# Fitting a minibinder to a Moritella HPt domain

A tyrosine stands out on our target, an HPt domain-containing protein from Moritella, because both a loop and a helix of our 83-residue minibinder gather around it. The structures and binding effects described here are a prediction model's presumably reasonable guesses, not measurements.

Target sequence, possibly one domain of the protein: MNIDISDSLRHFFGRYSEERRLPLYRALVEELVNIHQQTALVDNDEKLNALKHQLKGICRYLSLALDEQINMMATLGQLHCLTDNIYGQVAAIEDEL

Starting binder: SLEELEKEAEELSEESSEIKPELKDAAEEFLEEFKKVVKKGKVTIEDVEEILKELAKKYTDSEYRLYYKTVELVFKKEIEKMQ

Backbone model:
Amino acid sequence: MNIDISDSLRHFFGRYSEERRLPLYRALVEELVNIHQQTALVDNDEKLNALKHQLKGICRYLSLALDEQINMMATLGQLHCLTDNIYGQVAAIEDEL
Amino acid sequence: SLEELEKEAEELSEESSEIKPELKDAAEEFLEEFKKVVKKGKVTIEDVEEILKELAKKYTDSEYRLYYKTVELVFKKEIEKMQ
Repeated sequence: MNIDISDSLRHFFGRYSEERRLPLYRALVEELVNIHQQTALVDNDEKLNALKHQLKGICRYLSLALDEQINMMATLGQLHCLTDNIYGQVAAIEDEL
Repeated sequence: SLEELEKEAEELSEESSEIKPELKDAAEEFLEEFKKVVKKGKVTIEDVEEILKELAKKYTDSEYRLYYKTVELVFKKEIEKMQ
């Protein structure tokens, strides 16, 4: 299932002043990298639930309607793939900021 | 300058509150606490981190994490410029 969030990301960052876009972008990347790294390390139901909660919070902040997709993730591997896809799209807009 | 830091804090609070209205109370509370630190005549990143730590006890939703990280990075950058 392919999730395309590029237009939503452009709208979100576009609402911030130019001076705030880069720190906000950096914060987003750091949080996504943290989740991405943790999903790659250790299978653990408690960790899975905590990371799903964190990613849902990021997505809600960005006004992305991904709660259902995230809720459906049953393994850290699935969450890792979703997080990687989101990160890739976030990275792709860096030069537009 | 401390004046530039306070202006940055005011702008960030206003911007965050308009874009994410649910952040309004947290953003206003950050600004209030930040102004108290500015009145002491020196602002360190540890001061900012302590304010955020106390806010995180009160405003606990996962959505606030990105806001707190953004605030931390903005002021880490600005405070480093002053040194």

That tyrosine is target Tyr61, approached by the binder's helix 4 and by its loop residues Lys20 and Leu23. Helix 4 also follows the target helix bearing Pro23, Leu24, Ala27, Glu30 and Glu31, while binder helix 1 offers glutamates to target Arg20. Each trial alters the incumbent, the best design so far, and is judged against it. Substitutions are always in the binder.

## Trial 1: Glu63→Ser and Lys69→Arg

Can you tell whether these substitutions tend to improve or spoil predicted binding?

Result: They seem to do neither, and the incumbent stays. Arginine preserves the lysine's salt bridge to target Glu30. Serine touches target Gly57 instead of Arg60 and Tyr61, while binder Asp61 pairs with target Arg60, perhaps compensating.

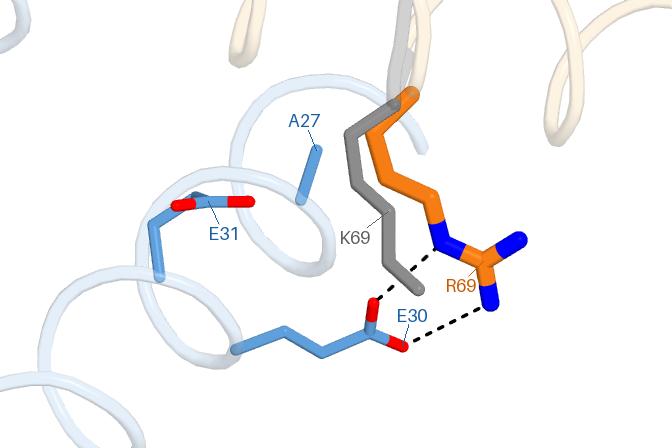
Lys69→Arg, with the old side chain gray, the new one orange, and target Ala27, Glu30 and Glu31 blue. In every panel, a dashed line is a polar contact in that particular model; only those that persist from model to model count as bonds in the text.

## Trial 2: Arg65→Thr and Leu66→Phe

Any binding benefit from this pair?

Result: None. It is a predicted liability, and the variant cannot be placed reliably. The arginine pairs with target Glu31, and the leucine nestles among target Ala27, Leu28 and Tyr61. Lost charge or a crowding ring could be responsible.

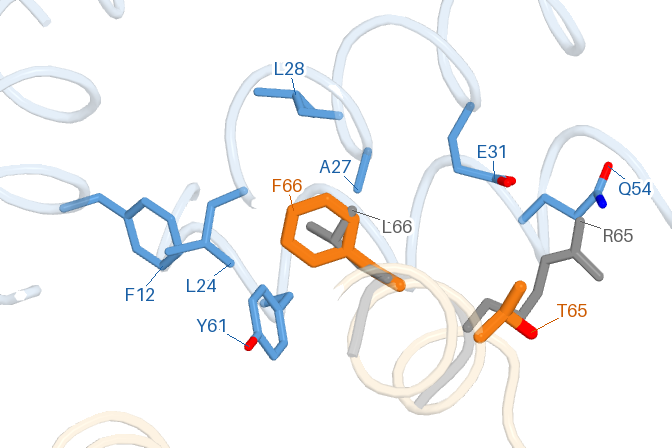
Arg65→Thr and Leu66→Phe near target Ala27, Leu28, Glu31 and Tyr61.

## Trial 3: Glu15→Ser

How would binding shift if the binder took on this serine?

Result: It is predicted to weaken. In helix 1, the glutamate lies against target Tyr16, hydrogen-bonds to Ser17's backbone and side chain, and forms a salt bridge with Arg20. Serine holds no lasting contact, presumably being too short and uncharged, and new helix 4 contacts do not make up the difference.

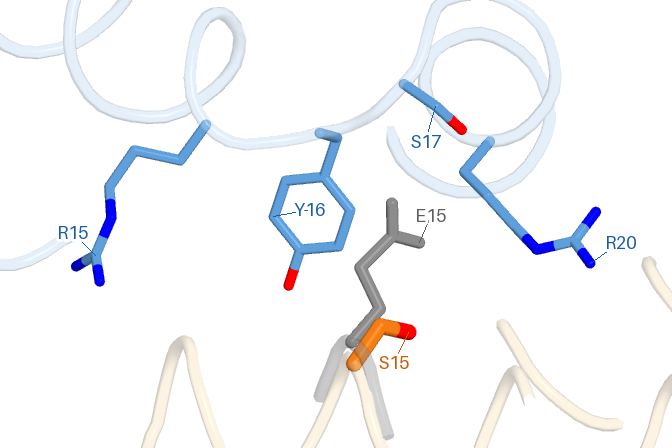
Glu15→Ser beside target Tyr16, Ser17 and Arg20.

## Trial 4: Lys20→Gln and Leu23→Pro

Do these loop substitutions favour binding or disfavour it?

Result: The prediction disfavours them and offers no dependable arrangement. Both original residues rest on target Tyr61, and the lysine hydrogen-bonds to target Ser63 and the backbone of Arg60 and Tyr61. Glutamine may not reproduce those bonds, or proline may distort the loop.

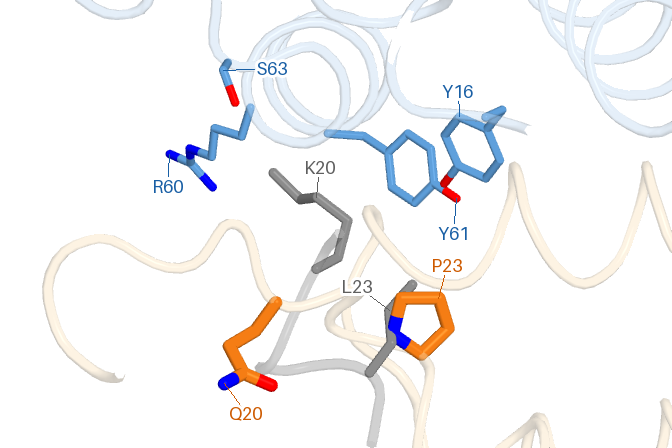
Lys20→Gln and Leu23→Pro, laid onto the earlier design's pose, near target Arg60, Tyr61 and Ser63.

## Trial 5: Glu11→Ile and Leu73→Tyr

Would you expect this pair to improve or spoil binding?

Result: Neither, the model suggests. In helix 4, tyrosine keeps the leucine's contacts with target Arg26 and Ala27, reaches Pro23 and hydrogen-bonds to Glu30. In helix 1, isoleucine forfeits a salt bridge to target Arg20. Gain and loss may cancel, and neither substitution is kept.

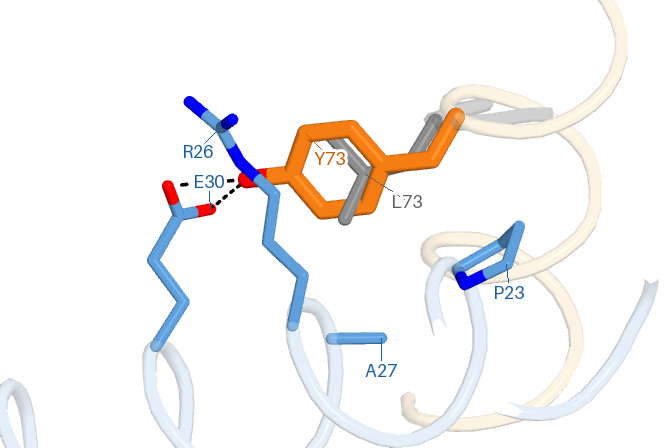
Leu73→Tyr facing target Pro23, Arg26, Ala27 and Glu30.

## Trial 6: Leu12→Phe and Lys69→Gln

Is there any binding benefit here?

Result: No, a computed liability. Phenylalanine leans on target Arg20 as leucine does. Glutamine trades contact with target Ala27 and a salt bridge to Glu30 for a hydrogen bond to Glu31. Removing positive charge beside these acids is the likelier cause, though it is not tested alone.

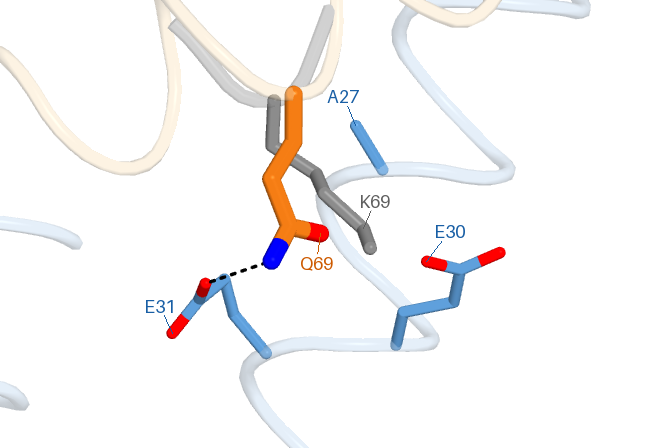
Lys69→Gln beside target Ala27, Glu30 and Glu31.

## Trial 7: Glu15→Asp and Lys20→His

How would binding shift with these two substitutions?

Result: It would be expected to weaken. Aspartate, one carbon shorter, keeps the salt bridge to target Arg20 but loses Tyr16 and Ser17. Histidine touches target Phe12 and Tyr61 and hydrogen-bonds to Tyr16, yet makes none of the lysine's hydrogen bonds. Either loss could matter.

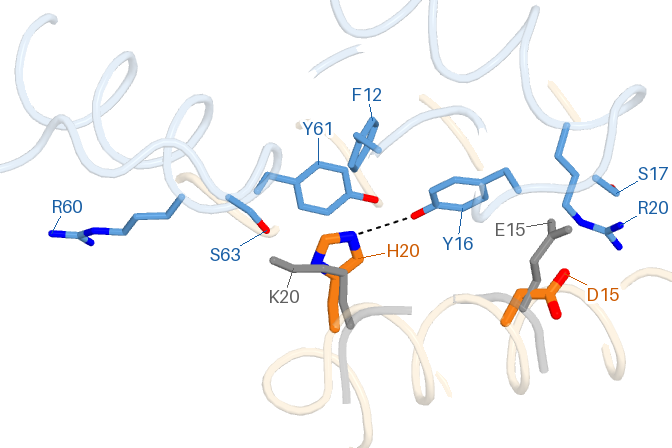
Glu15→Asp and Lys20→His among target Phe12, Tyr16, Ser17, Arg20 and Tyr61.

## Trial 8: Leu73→Asn

Does this helix 4 substitution favour binding or disfavour it?

Result: It favours predicted binding, giving a new incumbent. Leucine lies against target Arg26 and Ala27, whereas asparagine sits on Pro23 and hydrogen-bonds to its backbone. An amide can donate to a backbone carbonyl as no hydrocarbon can, which plausibly explains the gain.

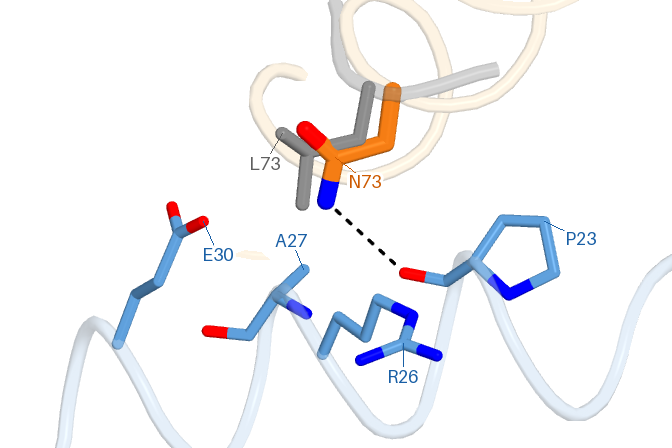
Leu73→Asn beside target Pro23, Arg26, Ala27 and Glu30.

## Trial 9: Glu15→Ser and Lys20→Arg

Can you say whether these tend to improve or spoil binding?

Result: They spoil predicted binding badly, leaving no trustworthy placement. Serine alone already costs the contacts around target Ser17. Arginine keeps the lysine's charge, but its broad tip may fit the target backbone at Arg60 and Tyr61 less well.

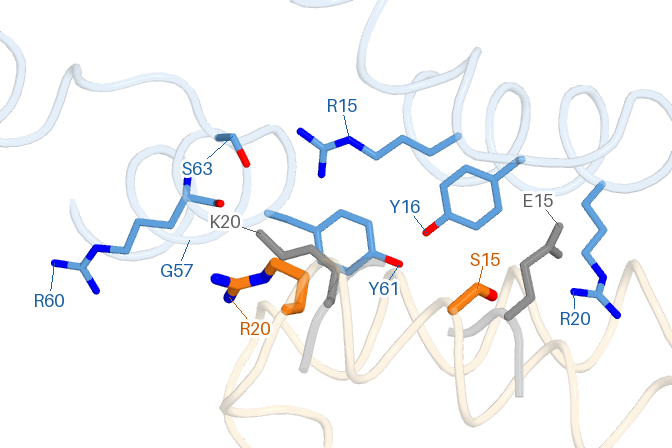
Glu15→Ser and Lys20→Arg near target Tyr16, Arg20, Arg60 and Tyr61.

## Trial 10: Lys53→Glu and Asn73→Gln

Any benefit from a charge reversal and a longer amide?

Result: No predicted benefit, no harm, so the binder keeps Lys53 and Asn73. Position 53, in helix 3, has no lasting target contact either way. Glutamine touches target Pro23 and Ala27 and hydrogen-bonds to Glu30 instead of the backbone, suggesting that an amide here has alternative partners.

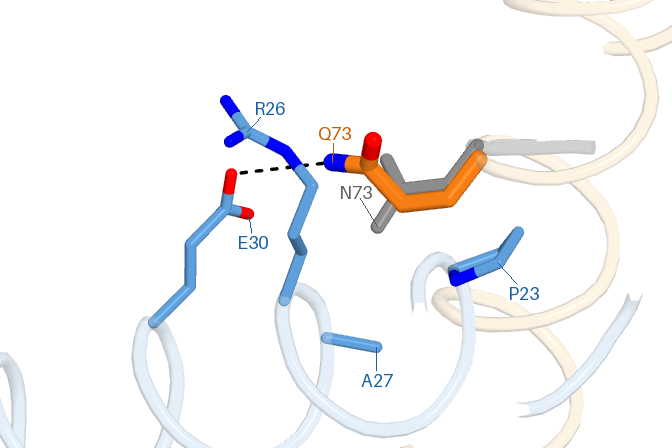
Asn73→Gln facing target Pro23, Ala27 and Glu30.

## Trial 11: Leu23→Trp and Arg65→Gln

How would binding shift if the binder took on this pair?

Result: It is predicted to weaken sharply, and the new contacts are uncertain. Tryptophan may be too bulky for the leucine's place against target Tyr61, while neutral glutamine cannot replace the salt bridge to target Glu31.

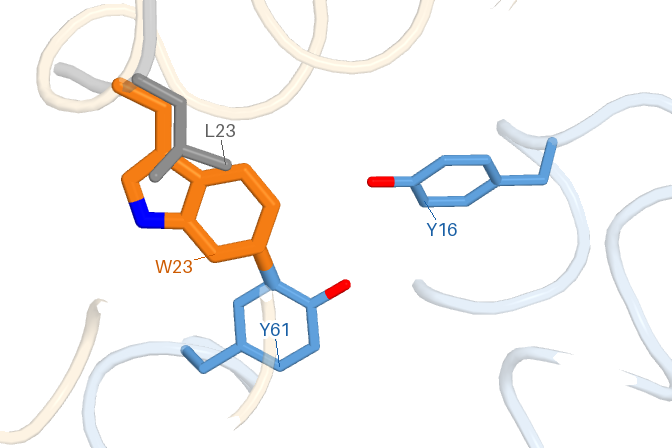
Leu23→Trp near target Tyr16 and Tyr61.

## Trial 12: Lys20→Asp and Thr70→Ile

Do these substitutions favour binding or disfavour it?

Result: The model strongly disfavours them and finds no convincing fit. Aspartate puts negative charge where lysine donates hydrogen bonds to target backbone carbonyls, a plausible mismatch. Isoleucine replaces a threonine resting on target Leu24, and its share is unknown.

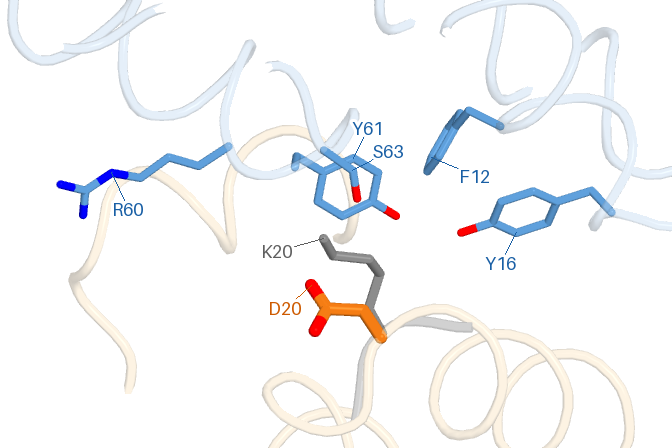
Lys20→Asp, laid onto the earlier design's pose, near target Arg60, Tyr61 and Ser63.

## Trial 13: Glu63→Arg and Arg65→Leu

Would these helix 4 substitutions tend to improve binding or spoil it?

Result: They spoil computed binding severely, and no reliable complex emerges. The new arginine replaces an acid lying against target Arg60 and Tyr61, so like charges may repel. Leucine, meanwhile, cannot form the salt bridge to target Glu31.

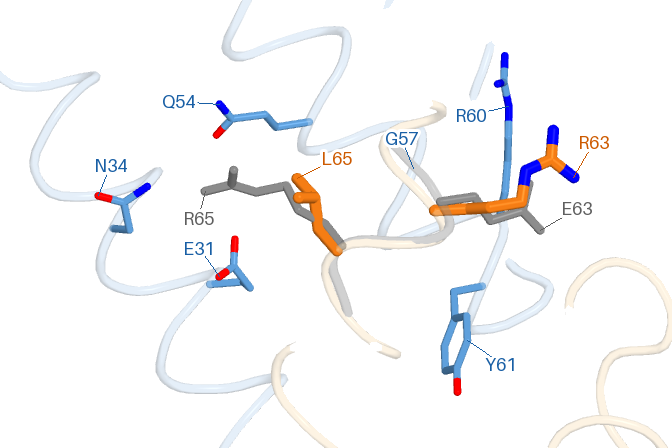
Glu63→Arg and Arg65→Leu near target Glu31, Gly57, Arg60 and Tyr61.

## Trial 14: Glu15→Asp and Leu66→Val

Any binding benefit from shortening both side chains?

Result: None, the pair is a modelled liability. Aspartate again holds only target Arg20. Valine still meets target Tyr61 but no longer reaches Ala27 or Leu28. Each keeps its chemical character, so reach appears to matter at one position or both.

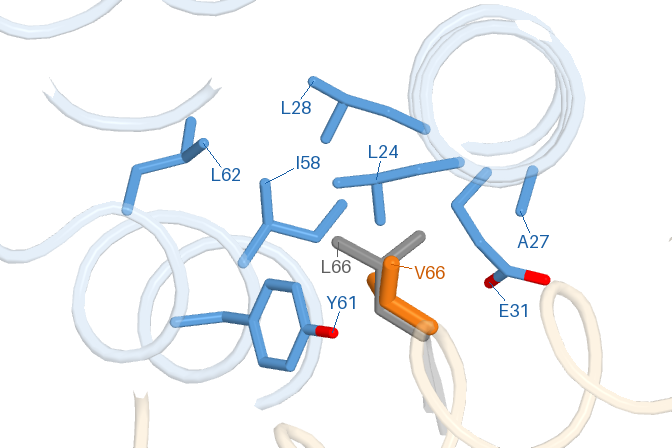
Leu66→Val among target Leu24, Ala27, Leu28 and Tyr61.

## Trial 15: Leu23→Ala

How would binding shift with alanine in the loop?

Result: It would likely weaken, by this prediction. Alanine loses the leucine's contact with target Tyr61, and binder Glu63 leaves that tyrosine too. Binder Glu11 also comes near the like-charged target Glu19. A lone methyl group seems too small to cover the ring.

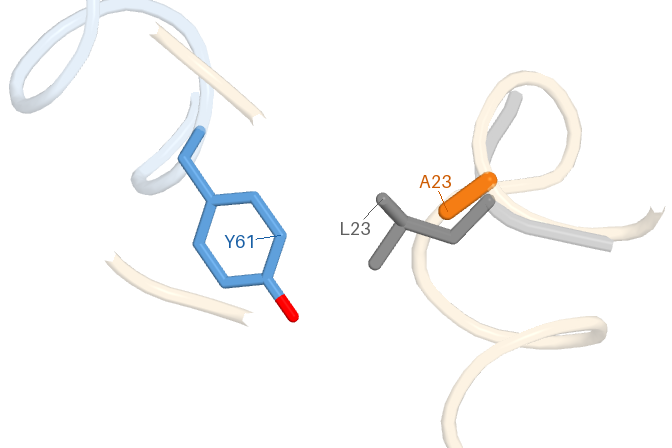
Leu23→Ala beside target Tyr61.

## Trial 16: Tyr67→Phe and Thr70→Met

Does this helix 4 pair favour binding or disfavour it?

Result: It favours modelled binding, and both substitutions join the incumbent. Either ring at binder position 67 only grazes target Tyr61. Methionine extends the threonine's contact with target Leu24 to Pro23. Binder Leu66 gains target Glu31 and Ile58, and binder Val74 meets target Arg20, although binder Glu15 lies less snugly against that arginine. Fuller nonpolar packing may explain the gain, but neither substitution can claim it alone.

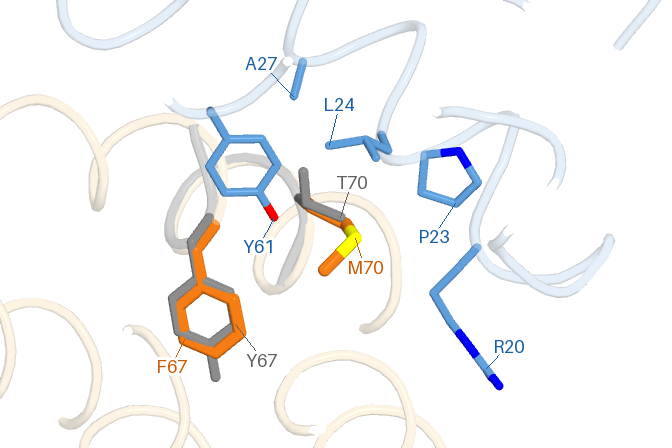
Tyr67→Phe and Thr70→Met near target Pro23, Leu24 and Tyr61.

## Trial 17: Ser16→Thr and Leu23→Met

Can you judge whether these tend to improve or spoil binding?

Result: They improve predicted binding, and both are carried forward. Position 16, in helix 1, has no persistent target contact before or after, and methionine rests on target Tyr61 as leucine does. Binder Glu63 moves from target Tyr61 to Gly57, while binder Glu15 and Met70 release target Tyr16 and Pro23, respectively. These contacts do not explain the improvement.

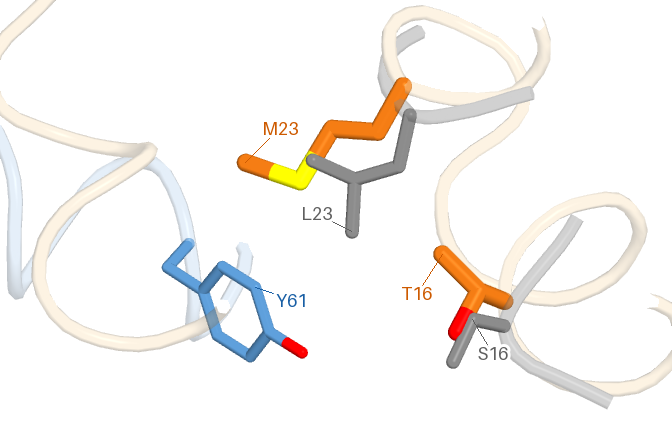
Ser16→Thr and Leu23→Met with target Tyr61.

## Trial 18: Ala26→Leu and Ser62→Pro

Any binding benefit from these two?

Result: No benefit and no harm are predicted, so the incumbent stands. Position 26, in helix 2, stays out of steady contact. In helix 4, proline gives up the serine's hydrogen bond to the backbone of target His53 but touches both His53 and Gly57. Added packing here and elsewhere may offset that loss.

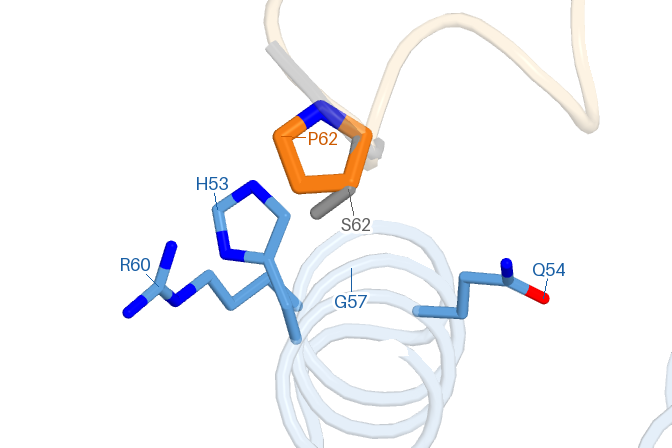
Ser62→Pro beside target His53, Gln54, Gly57 and Arg60.

## Trial 19: Lys20→Arg and Phe67→Leu

How would binding shift if the binder took on these substitutions?

Result: It is predicted to weaken greatly. Arginine keeps its contact and backbone hydrogen bond with target Tyr61 but loses the bond to Arg60's backbone. Leucine, like phenylalanine, merely brushes that tyrosine, and binder Val74 parts from target Arg20. Charge alone may be insufficient in the loop, though losing the aromatic ring could also contribute.

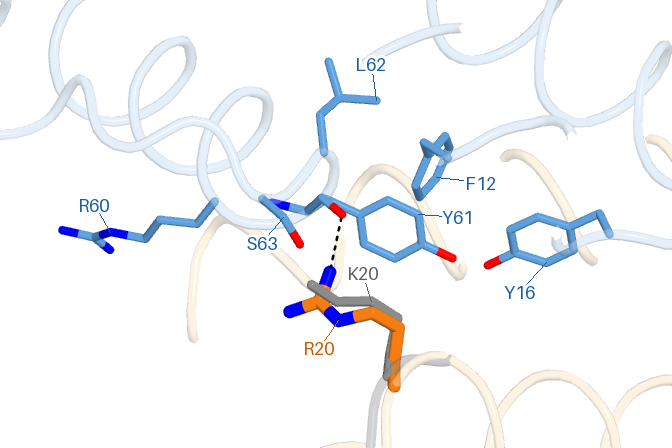
Lys20→Arg near target Arg60, Tyr61 and Ser63.

## The resulting design

The overall best is the incumbent from trial 17, carrying Ser16→Thr, Leu23→Met, Tyr67→Phe, Thr70→Met and Leu73→Asn. Its predicted binding is far better than the starting design's, and its interface is modelled with confidence.

Final binder: SLEELEKEAEELSEETSEIKPEMKDAAEEFLEEFKKVVKKGKVTIEDVEEILKELAKKYTDSEYRLFYKMVENVFKKEIEKMQ

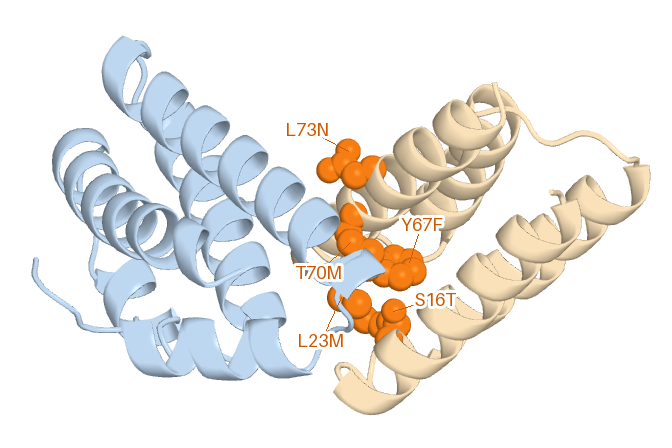
The whole final complex, with the target pale blue, the binder pale orange, and side chains that differ from the start as orange spheres.

## What does this target want from a binder?

Around target Tyr61, the predictions favour binder Lys20, donating hydrogen bonds to the target backbone, with moderately large aliphatic neighbours: leucine at 66 and methionine or leucine at 23. Alanine at 23 appears too small. Every variant replacing Lys20 or Leu66 fares worse, although each carries a second substitution.

At target Ser17 and Arg20, they favour binder Glu15, an acid long enough to reach both, with binder Glu8 and Glu11 also pairing with the arginine.

Along the target helix from Pro23 to Glu31, they favour an amide at binder position 73, Met70 together with Phe67, and positive charges at 65 and 69 facing the target's glutamates. Only the preference at 73 is isolated by a single substitution. Binder Thr16 is favoured together with Met23, for no evident contact reason.

The predictions argue against shortening binder Glu15, replacing Lys20 even with arginine, and neutralising Arg65 or Lys69. On paired evidence, they also discourage proline or tryptophan at binder position 23, arginine at 63, and valine or phenylalanine at 66.